The target, a helix-turn-helix transcriptional regulator from Actinomycetes, posed a problem of mixed chemistry. Its site offered a small nonpolar patch among acidic and basic side chains, so a binder had to cover the patch while accommodating both kinds of charge. All structures and binding outcomes here were computed, not measured.

Target sequence: MAISLAGRLAERGDVPLGTGCPMDRTLRAIGNRTALLLVREVFYGTSRFDALAKRVGVSEAVAAQRLRELVEVGVLTKEPYRDPGQRTRQAYVLTDAGRDLLPVVVALVQWGAAHTEGTAPRRTHVGCGEPVEVELRCAAGHVVGEADLELGTA

Starting design, a 90-residue minibinder: MSDLELTMRMFDAEEEDVRDVFRRVERAGGEELIEAFLYGARRGRNAEEGVRLIEDPEKRRRFRAFRMAMIKYLHYGDDAADAYLAEVLA

Co-folded model of the target and the binder:
């Protein structure tokens, strides 16, 4: 069972999609283990550099580089803060574009919980307490599976 | 691109902060750290590429030391940067 392809996707032959593919463009922007773990931590409410580096478990040099890249591509932005008697520093917060990564982060966690060994943190709806799962749906609200999905070009 | 502009770009840092770090490194006797950093910064698109393009291990160590001094300054403040420089240049 496979996704249906239409248009140029069905007829492209052996030509790589390259930067014409939004998934490739996404991976160029955030397709780094540390980058995705930093994004997860910002969703968890971590915003200060030292906490981000510590909680992801990478060197400060690695954290600094990945955070700079996440700001550059528009996933994060810097927000000034100042502790009393200290100079102004920068915290990292999600942009609107970055917040749109929530389903991606949850899908990665969901897949990891189901298919790898280890603990599986609960994901529940605050309103009703039931488990939260990522699923595809169309604009009319139908749940879409692999056999129900068609990919094509405009 | 000037050395100041390259450093600002590499760290996404303000001109004032970059100038202050340069002064602090020079005051601590670390001119070779600045030299090693600029060598890599002129050649690489980012800090990771810049250090990788340095063949001399001693120069790579100096590049990393400058980079860490800047990170300490930007994220922990003046005292942390000065403490780091004192340690690494001892």
């Amino acid at each position: 069972m496979a996704i249906s392809l239409a248009g140029r996707l069905a007829e492209r032959g052996d030509v790589p999609l390259g930067t014409g593919c939004p998934m490739d463009r996404t991976l160029r922007a955030i397709g780094n283990r540390t980058a995705l773990l930093l994004v997860r931590e910002v969703f968890y409410g971590t915003s200060r550099f030292d906490a981000l580096a510590k909680r992801v478990g990478v060197s400060e040099a690695v954290a600094a580089q990945r955070l700079r890249e996440l700001v550059e591509v528009g996933v994060l932005t810097k927000e000034p803060y100042r502790d009393p008697g200290q100079r102004t520093r920068q915290a990292y917060v999600l942009t609107d574009a970055g917040r749109d990564l929530l389903p991606v982060v949850v899908a990665l966690v969901q897949w990891g919980a189901a298919h790898t060994e280890g603990t599986a943190p609960r994901r529940t709806h605050v309103g009703c307490g039931e488990p939260v799962e990522v699923e595809l749906r169309c604009a009319a609200g139908h749940v879409v599976g692999e056999a129900d999905l068609e990919l094509g070009t405009a | 691109m000037s050395d100041l502009e390259l450093t600002m770009r590499m760290f996404d840092a303000e001109e004032e902060d970059v100038r202050d770090v340069f002064r602090r490194v020079e005051r601590a006797g670390g001119e070779e750290l600045i030299e090693a950093f600029l060598y890599g910064a002129r050649r690489g698109r980012n800090a990771e590429e810049g250090v990788r393009l340095i063949e001399d291990p001693e120069k790579r160590r100096r590049f990393r030391a400058f980079r860490m001094a800047m990170i300490k300054y930007l994220h922990y403040g003046d005292d942390a940067a000065d403490a780091y420089l004192a340690e690494v240049l001892a």

Each mutant was made from, and compared with, the best design so far, called the baseline. Mutated residues always belonged to the binder.

## Mutant 1

This mutant had methionine in place of Phe11, lysine in place of Glu48, valine in place of Ile71 and arginine in place of Lys72. Phe11 had grazed target Arg68, Glu48 and Lys72 had formed salt bridges with target Arg66 and Glu60 respectively, and Ile71 had rested against target Phe49, Glu60, Ala61 and Ala64.

Predicted binding worsened sharply, and no reliable pose emerged. Lysine may have repelled target Arg66, while the smaller valine may have underfilled the nonpolar patch.

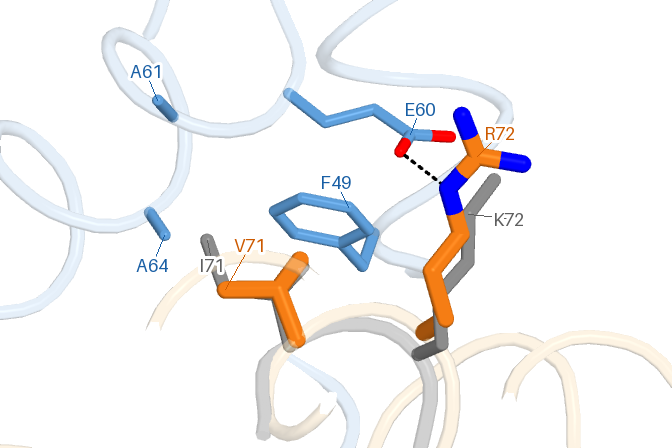
Valine in place of Ile71 and arginine in place of Lys72, with old side chains gray, new ones orange, and target Phe49, Glu60, Ala61 and Ala64 blue. Throughout, dashed lines are the polar contacts of just the one model drawn; only those that persist from model to model count as bonds in the text.

## Mutant 2

Tyrosine went in place of Arg9, threonine in place of Asp17 and asparagine in place of Gly77. Arg9's backbone had hydrogen-bonded to target Arg68, Asp17 had paired with target Arg87, and Gly77 had brushed target Arg87 and Arg89.

Following these mutations, the binder was predicted to bind far more weakly. Its placement was uncertain, though removing Asp17's charge plausibly contributed.

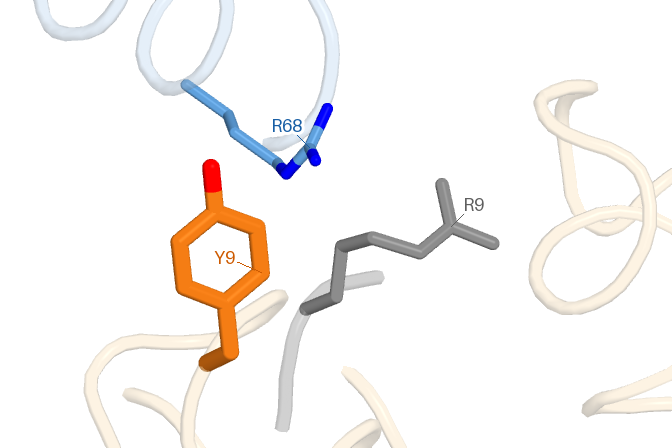
Tyrosine in place of Arg9 near target Arg68, with the mutant laid onto the baseline's pose.

## Mutant 3

Helix 5 received glutamine in place of Met68, serine in place of Lys72 and isoleucine in place of Leu74. Lys72 had paired with target Glu60; the others had made only glancing contact.

Modelled affinity fell steeply, leaving no dependable pose. Serine, short and neutral, could not supply lysine's salt bridge, which was one possible cause.

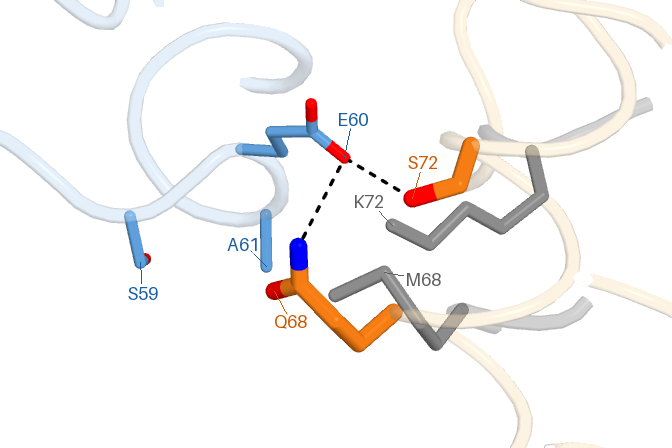
Glutamine in place of Met68 and serine in place of Lys72, with target Ser59, Glu60 and Ala61.

## Mutant 4

The mutations were glutamate in place of Arg9, histidine in place of Asn46, phenylalanine in place of Ile71 and asparagine in place of Tyr76. Asn46 had skimmed target Gln65 and Glu69. Tyr76, in a loop, had lain against target Phe49, Asp50 and Glu60, hydrogen-bonding to Glu60 and, through its backbone, to target Arg89.

The set was predicted to be highly detrimental, and the complex could not be modelled confidently. Losing tyrosine's ring or crowding position 71 may have spoiled the fit around target Phe49.

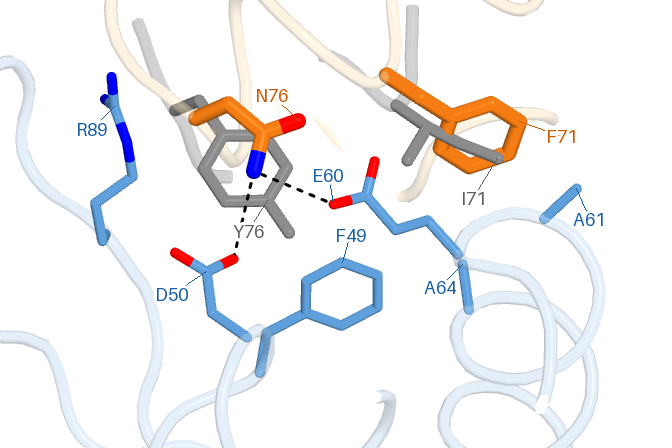
Asparagine in place of Tyr76 and phenylalanine in place of Ile71, around target Phe49, Asp50 and Glu60.

## Mutant 5

Methionine in place of Phe11 and asparagine in place of Tyr76 returned, alongside lysine in place of Arg67. That helix 5 arginine had leaned on target Ala61 and hydrogen-bonded to its backbone.

The modelled binder appeared to bind far less tightly and found no convincing pose. The missing tyrosine was again a suspect, though never tested alone.

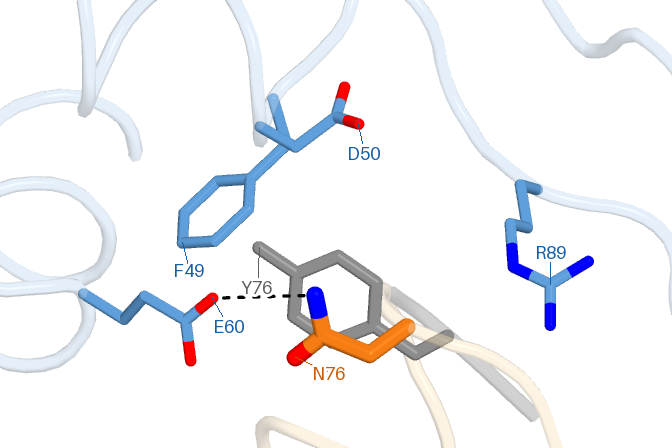
Asparagine in place of Tyr76, with target Phe49, Asp50, Glu60 and Arg89.

## Mutant 6

This mutant carried tryptophan in place of both Met10 and Asp78, and lysine in place of Met68. Met10's backbone had hydrogen-bonded to target Arg68, Asp78 had paired with target Arg87, and Met68 had grazed target Glu60 and Ala61.

Computed binding worsened greatly. No trustworthy pose showed why, but the bulky rings may have been hard to accommodate.

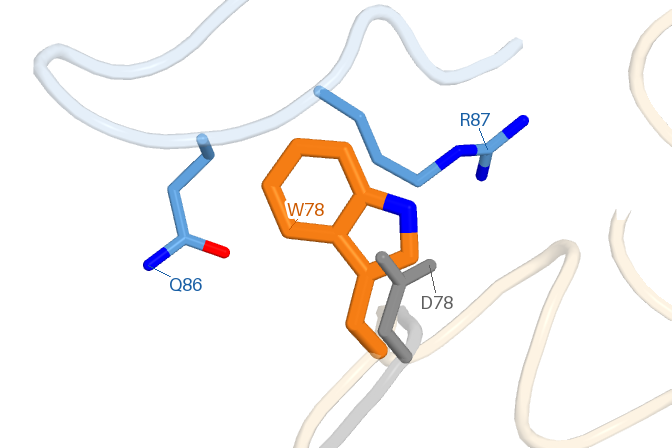
Tryptophan in place of Asp78, with target Gln86 and Arg87.

## Mutant 7

Methionine went in place of both Phe11 and Lys72, alanine in place of Asn46 and tyrosine in place of Arg67. The firmer contacts had been Arg67's with target Ala61 and Lys72's with target Glu60.

Afterward, the binder was expected to bind more weakly. Tyr67 still met target Ala61, but Met72 had no lasting partner, and binder Glu48 lost target Gln65 and Arg66. A new salt bridge from binder Asp20 to target Arg87 apparently could not compensate.

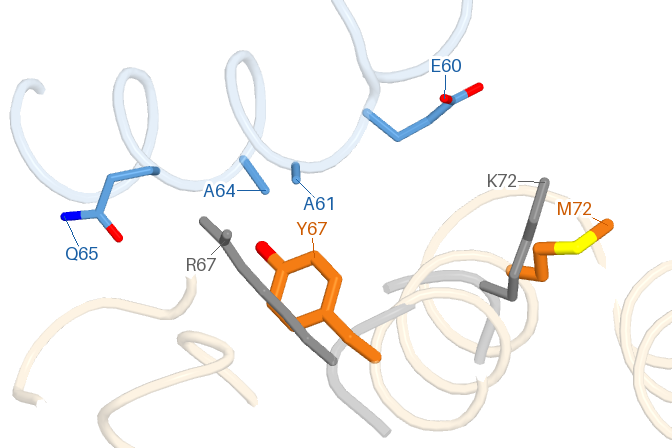
Tyrosine in place of Arg67 and methionine in place of Lys72, with target Glu60, Ala61, Ala64 and Gln65.

## Mutant 8

Lysine in place of Glu48, aspartate in place of Arg67 and phenylalanine in place of Ile71 altered residues that had touched target Arg66, Ala61 and Phe49, respectively.

Predicted affinity dropped steeply, with no reliable pose. As in mutant 1, a positive charge facing target Arg66 and a resized residue 71 were plausible but inseparable causes.

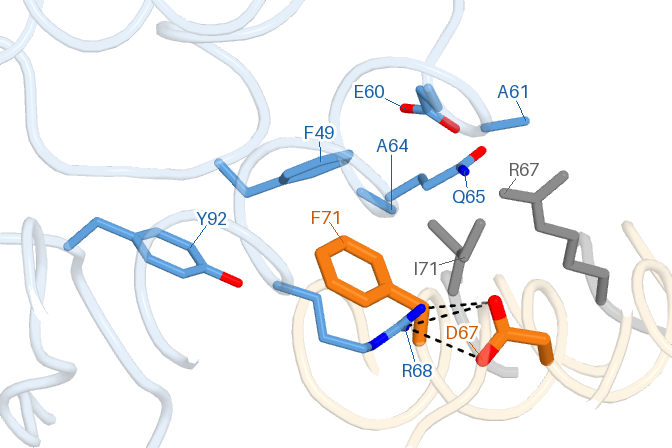
Phenylalanine in place of Ile71 and aspartate in place of Arg67, near target Phe49, Ala61 and Arg68.

## Mutant 9

Glutamate went in place of Arg9, serine in place of Asn46 and phenylalanine in place of Arg67. Arg9 had sat near the like-charged target Arg68, Asn46 near target Gln65, and Arg67 against target Ala61.

The combination was predicted to be detrimental. Glu9 gained a salt bridge with target Arg68 and Phe67 stayed against target Ala61, but binder Glu48 lost target Gln65 and Arg66, and binder Ile71 lost Ala61. Mutant 7 shared these losses, suggesting that an aromatic residue 67 or the removal of Asn46 shifted the interface.

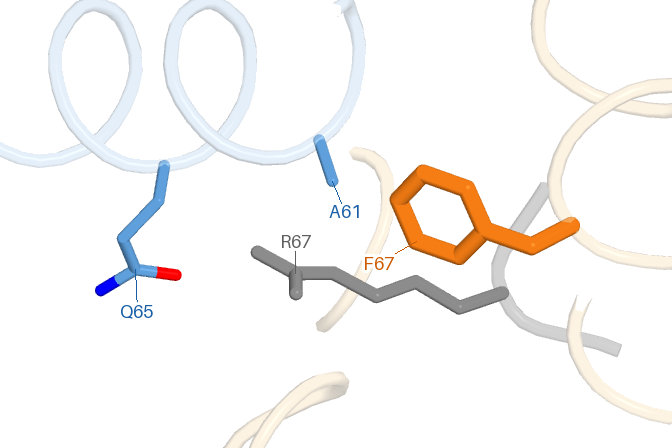
Phenylalanine in place of Arg67, with target Ala61 and Gln65.

## Mutant 10

This mutant had tyrosine in place of Phe11, asparagine in place of Glu48 and leucine in place of Met68. Only Glu48, on helix 4, had been firmly engaged, with target Gln65 and Arg66.

In the prediction, the binder appeared to bind much less tightly, and its position was unresolved. A shorter, neutral amide probably could not replace glutamate opposite target Arg66.

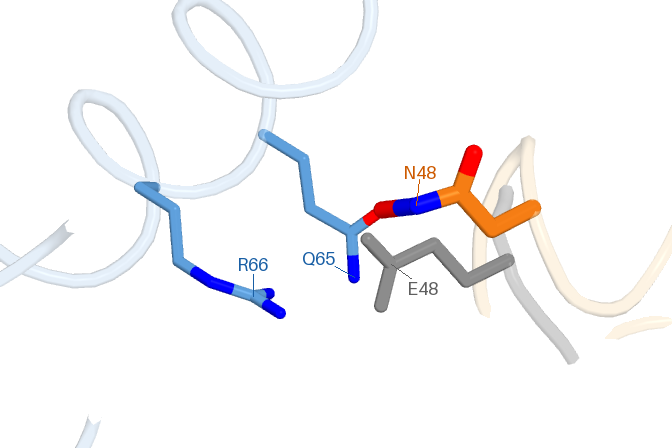
Asparagine in place of Glu48, with target Gln65 and Arg66.

## Mutant 11

The mutations were methionine in place of Phe11, aspartate in place of Glu14, lysine in place of Val51 and glutamate in place of Arg67. Phe11 had grazed target Arg68 and Arg67 had rested on target Ala61; the others had lacked steady partners.

Predicted binding improved greatly, and this became the baseline. Glu67 formed a salt bridge with target Arg68, Met11 nestled against the same arginine, and binder Arg9 lost its contact there. Binder Asn46 settled onto target Gln65. Better charge matching around target Arg68 may have helped, but no mutation was isolated, and both Met11 and an acidic residue 67 had appeared in poorer mutants.

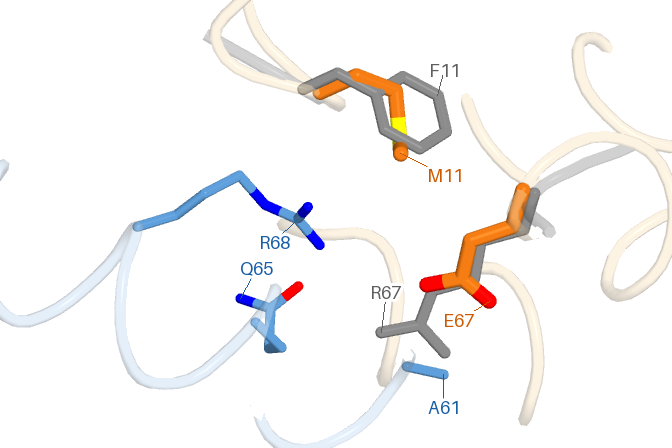
Glutamate in place of Arg67 and methionine in place of Phe11, with target Ala61, Gln65 and Arg68.

## Mutant 12

Valine went in place of Leu38, glutamine in place of Lys51 and aspartate in place of Gly77. Only the loop glycine had touched the target, lightly, at Arg87 and Arg89.

Following these mutations, the binder was predicted to bind more strongly and became the baseline. Asp77 merely brushed target Gln86, Arg87 and Arg89, but binder Asp78 gained a backbone hydrogen bond to Gln86. Added negative charge may have suited this basic stretch, although target Arg87 lost binder Asp17 and neared binder Arg24. The contacts explained the gain only partly.

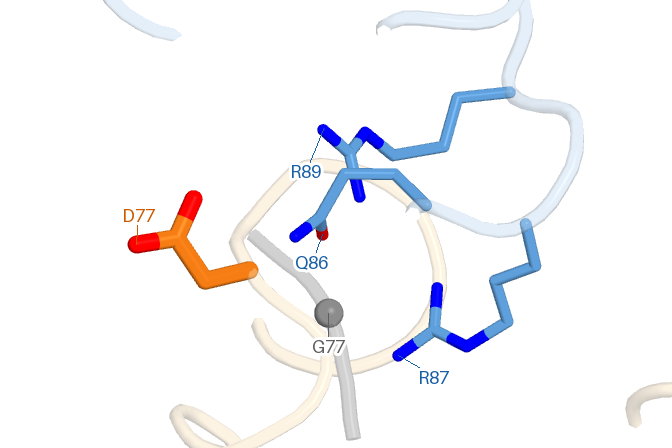
Aspartate in place of Gly77, with target Gln86, Arg87 and Arg89.

## Mutant 13

This mutant carried leucine in place of Met11, aspartate in place of Glu48 and methionine in place of Glu67. In the new baseline, Met11 and Glu67 had only skimmed target Arg68 and Ala61, respectively, while Glu48 still paired with target Arg66.

Computed affinity fell sharply. Asp48 touched target Gln65 but made no salt bridge, and binder Ala47 lost its backbone hydrogen bond to Gln65. Aspartate kept the charge but probably lacked the reach.

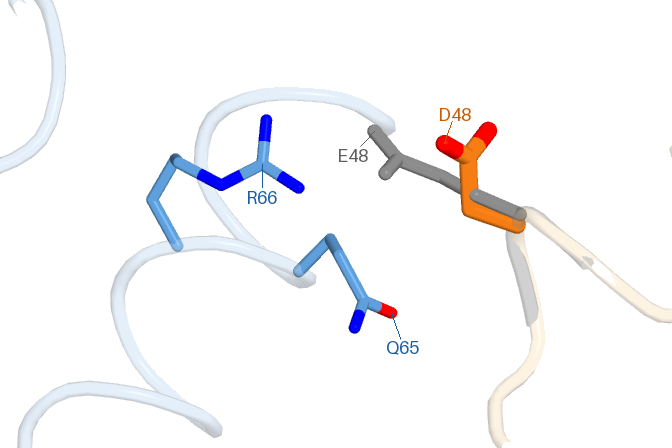
Aspartate in place of Glu48, with target Gln65 and Arg66.

## Mutant 14

Methionine went in place of Gly40, leucine in place of Met68 and glutamate in place of Asp78. Gly40, in helix 3, had lacked a steady partner, Met68 had lain against target Glu60, and Asp78 had engaged target Gln86 and Arg87.

These mutations were predicted to be strongly detrimental. Leu68 shifted to target Ala61, and Glu78 kept the salt bridge but lost the hydrogen bond to target Gln86. Binder Ala47 and Glu48 lost their hold on target Gln65, perhaps because bulk at position 40 disturbed the binder's helices.

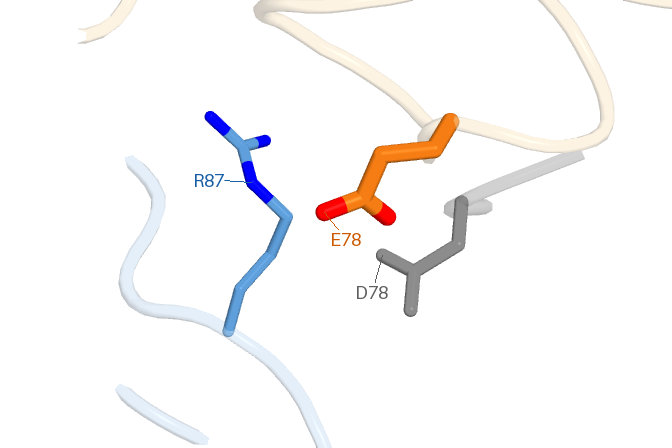
Glutamate in place of Asp78 near target Arg87, with the baseline laid onto the mutant's pose.

## Mutant 15

The mutations were tryptophan in place of Met11, leucine in place of Ile71 and glutamine in place of His75. Met11 had grazed target Arg68, Ile71 had covered the nonpolar patch, and His75 had rested against target Phe49 and Tyr92.

The modelled binder appeared to bind far less tightly, with no credible pose. The patch may have depended on isoleucine's branching or histidine's ring, though tryptophan could also have interfered.

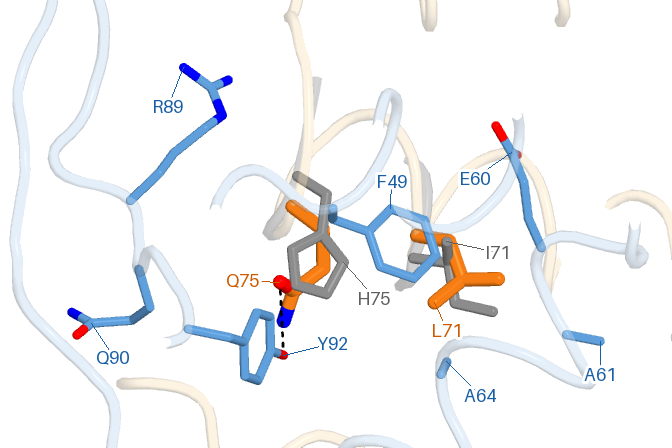
Glutamine in place of His75 and leucine in place of Ile71, near target Phe49, Ala64 and Tyr92.

## Mutant 16

Histidine went in place of both Arg9 and Asp77, and glutamate in place of both Tyr73 and Asp78. Arg9 and Asp77 had made little or no contact. Tyr73 had lain against target Arg87, with a backbone hydrogen bond, and Asp78 had paired with that arginine.

Predicted binding worsened. Glu73 now formed the salt bridge with target Arg87, while Glu78 hydrogen-bonded to that residue's backbone and lost target Gln86. Binder Ile71 slipped off target Ala61. The new bonds apparently did not repay the losses.

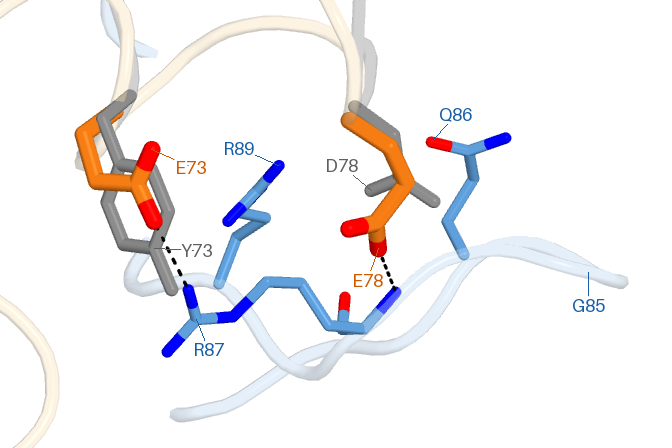
Glutamate in place of both Asp78 and Tyr73, with target Gly85, Gln86, Arg87 and Arg89.

## What the predictions favored

The best design was mutant 12, predicted to bind far better than the start, with a confidently modelled interface. It carried methionine in place of Phe11, aspartate in place of Glu14 and Gly77, valine in place of Leu38, glutamine in place of Val51 and glutamate in place of Arg67.

Final sequence: MSDLELTMRMMDADEEDVRDVFRRVERAGGEELIEAFVYGARRGRNAEEGQRLIEDPEKRRRFRAFEMAMIKYLHYDDDAADAYLAEVLA

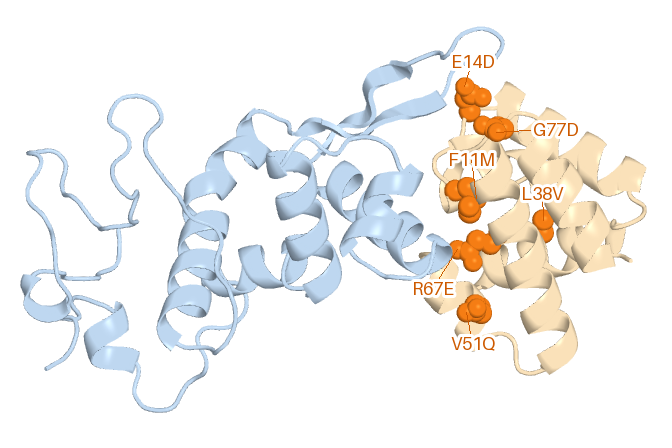
The final complex, with the target pale blue, the binder pale orange and side chains that differ from the start as orange spheres.

Because mutations always came in groups, each positional preference remained an inference. The predictions favored a closely fitted core over target Phe49, made of the binder's branched Ile71 and the rings of His75 and Tyr76. Around it they favored matched charges of suitable length: Glu48 for target Arg66, Lys72 for target Glu60, and Asp78 for target Arg87, with Tyr73 alongside. Binder Asp12, never mutated, paired with target Lys78 in both the starting and final designs.

Predicted gains came with that core intact and acids added at binder positions 67 and 77, near the target's arginines. The changes to avoid were shortening, neutralizing or reversing Glu48, reshaping Ile71, replacing Lys72 or Asp78, and removing the rings at positions 73, 75 and 76. A new salt bridge was no assurance of better predicted binding when established contacts were lost along with it.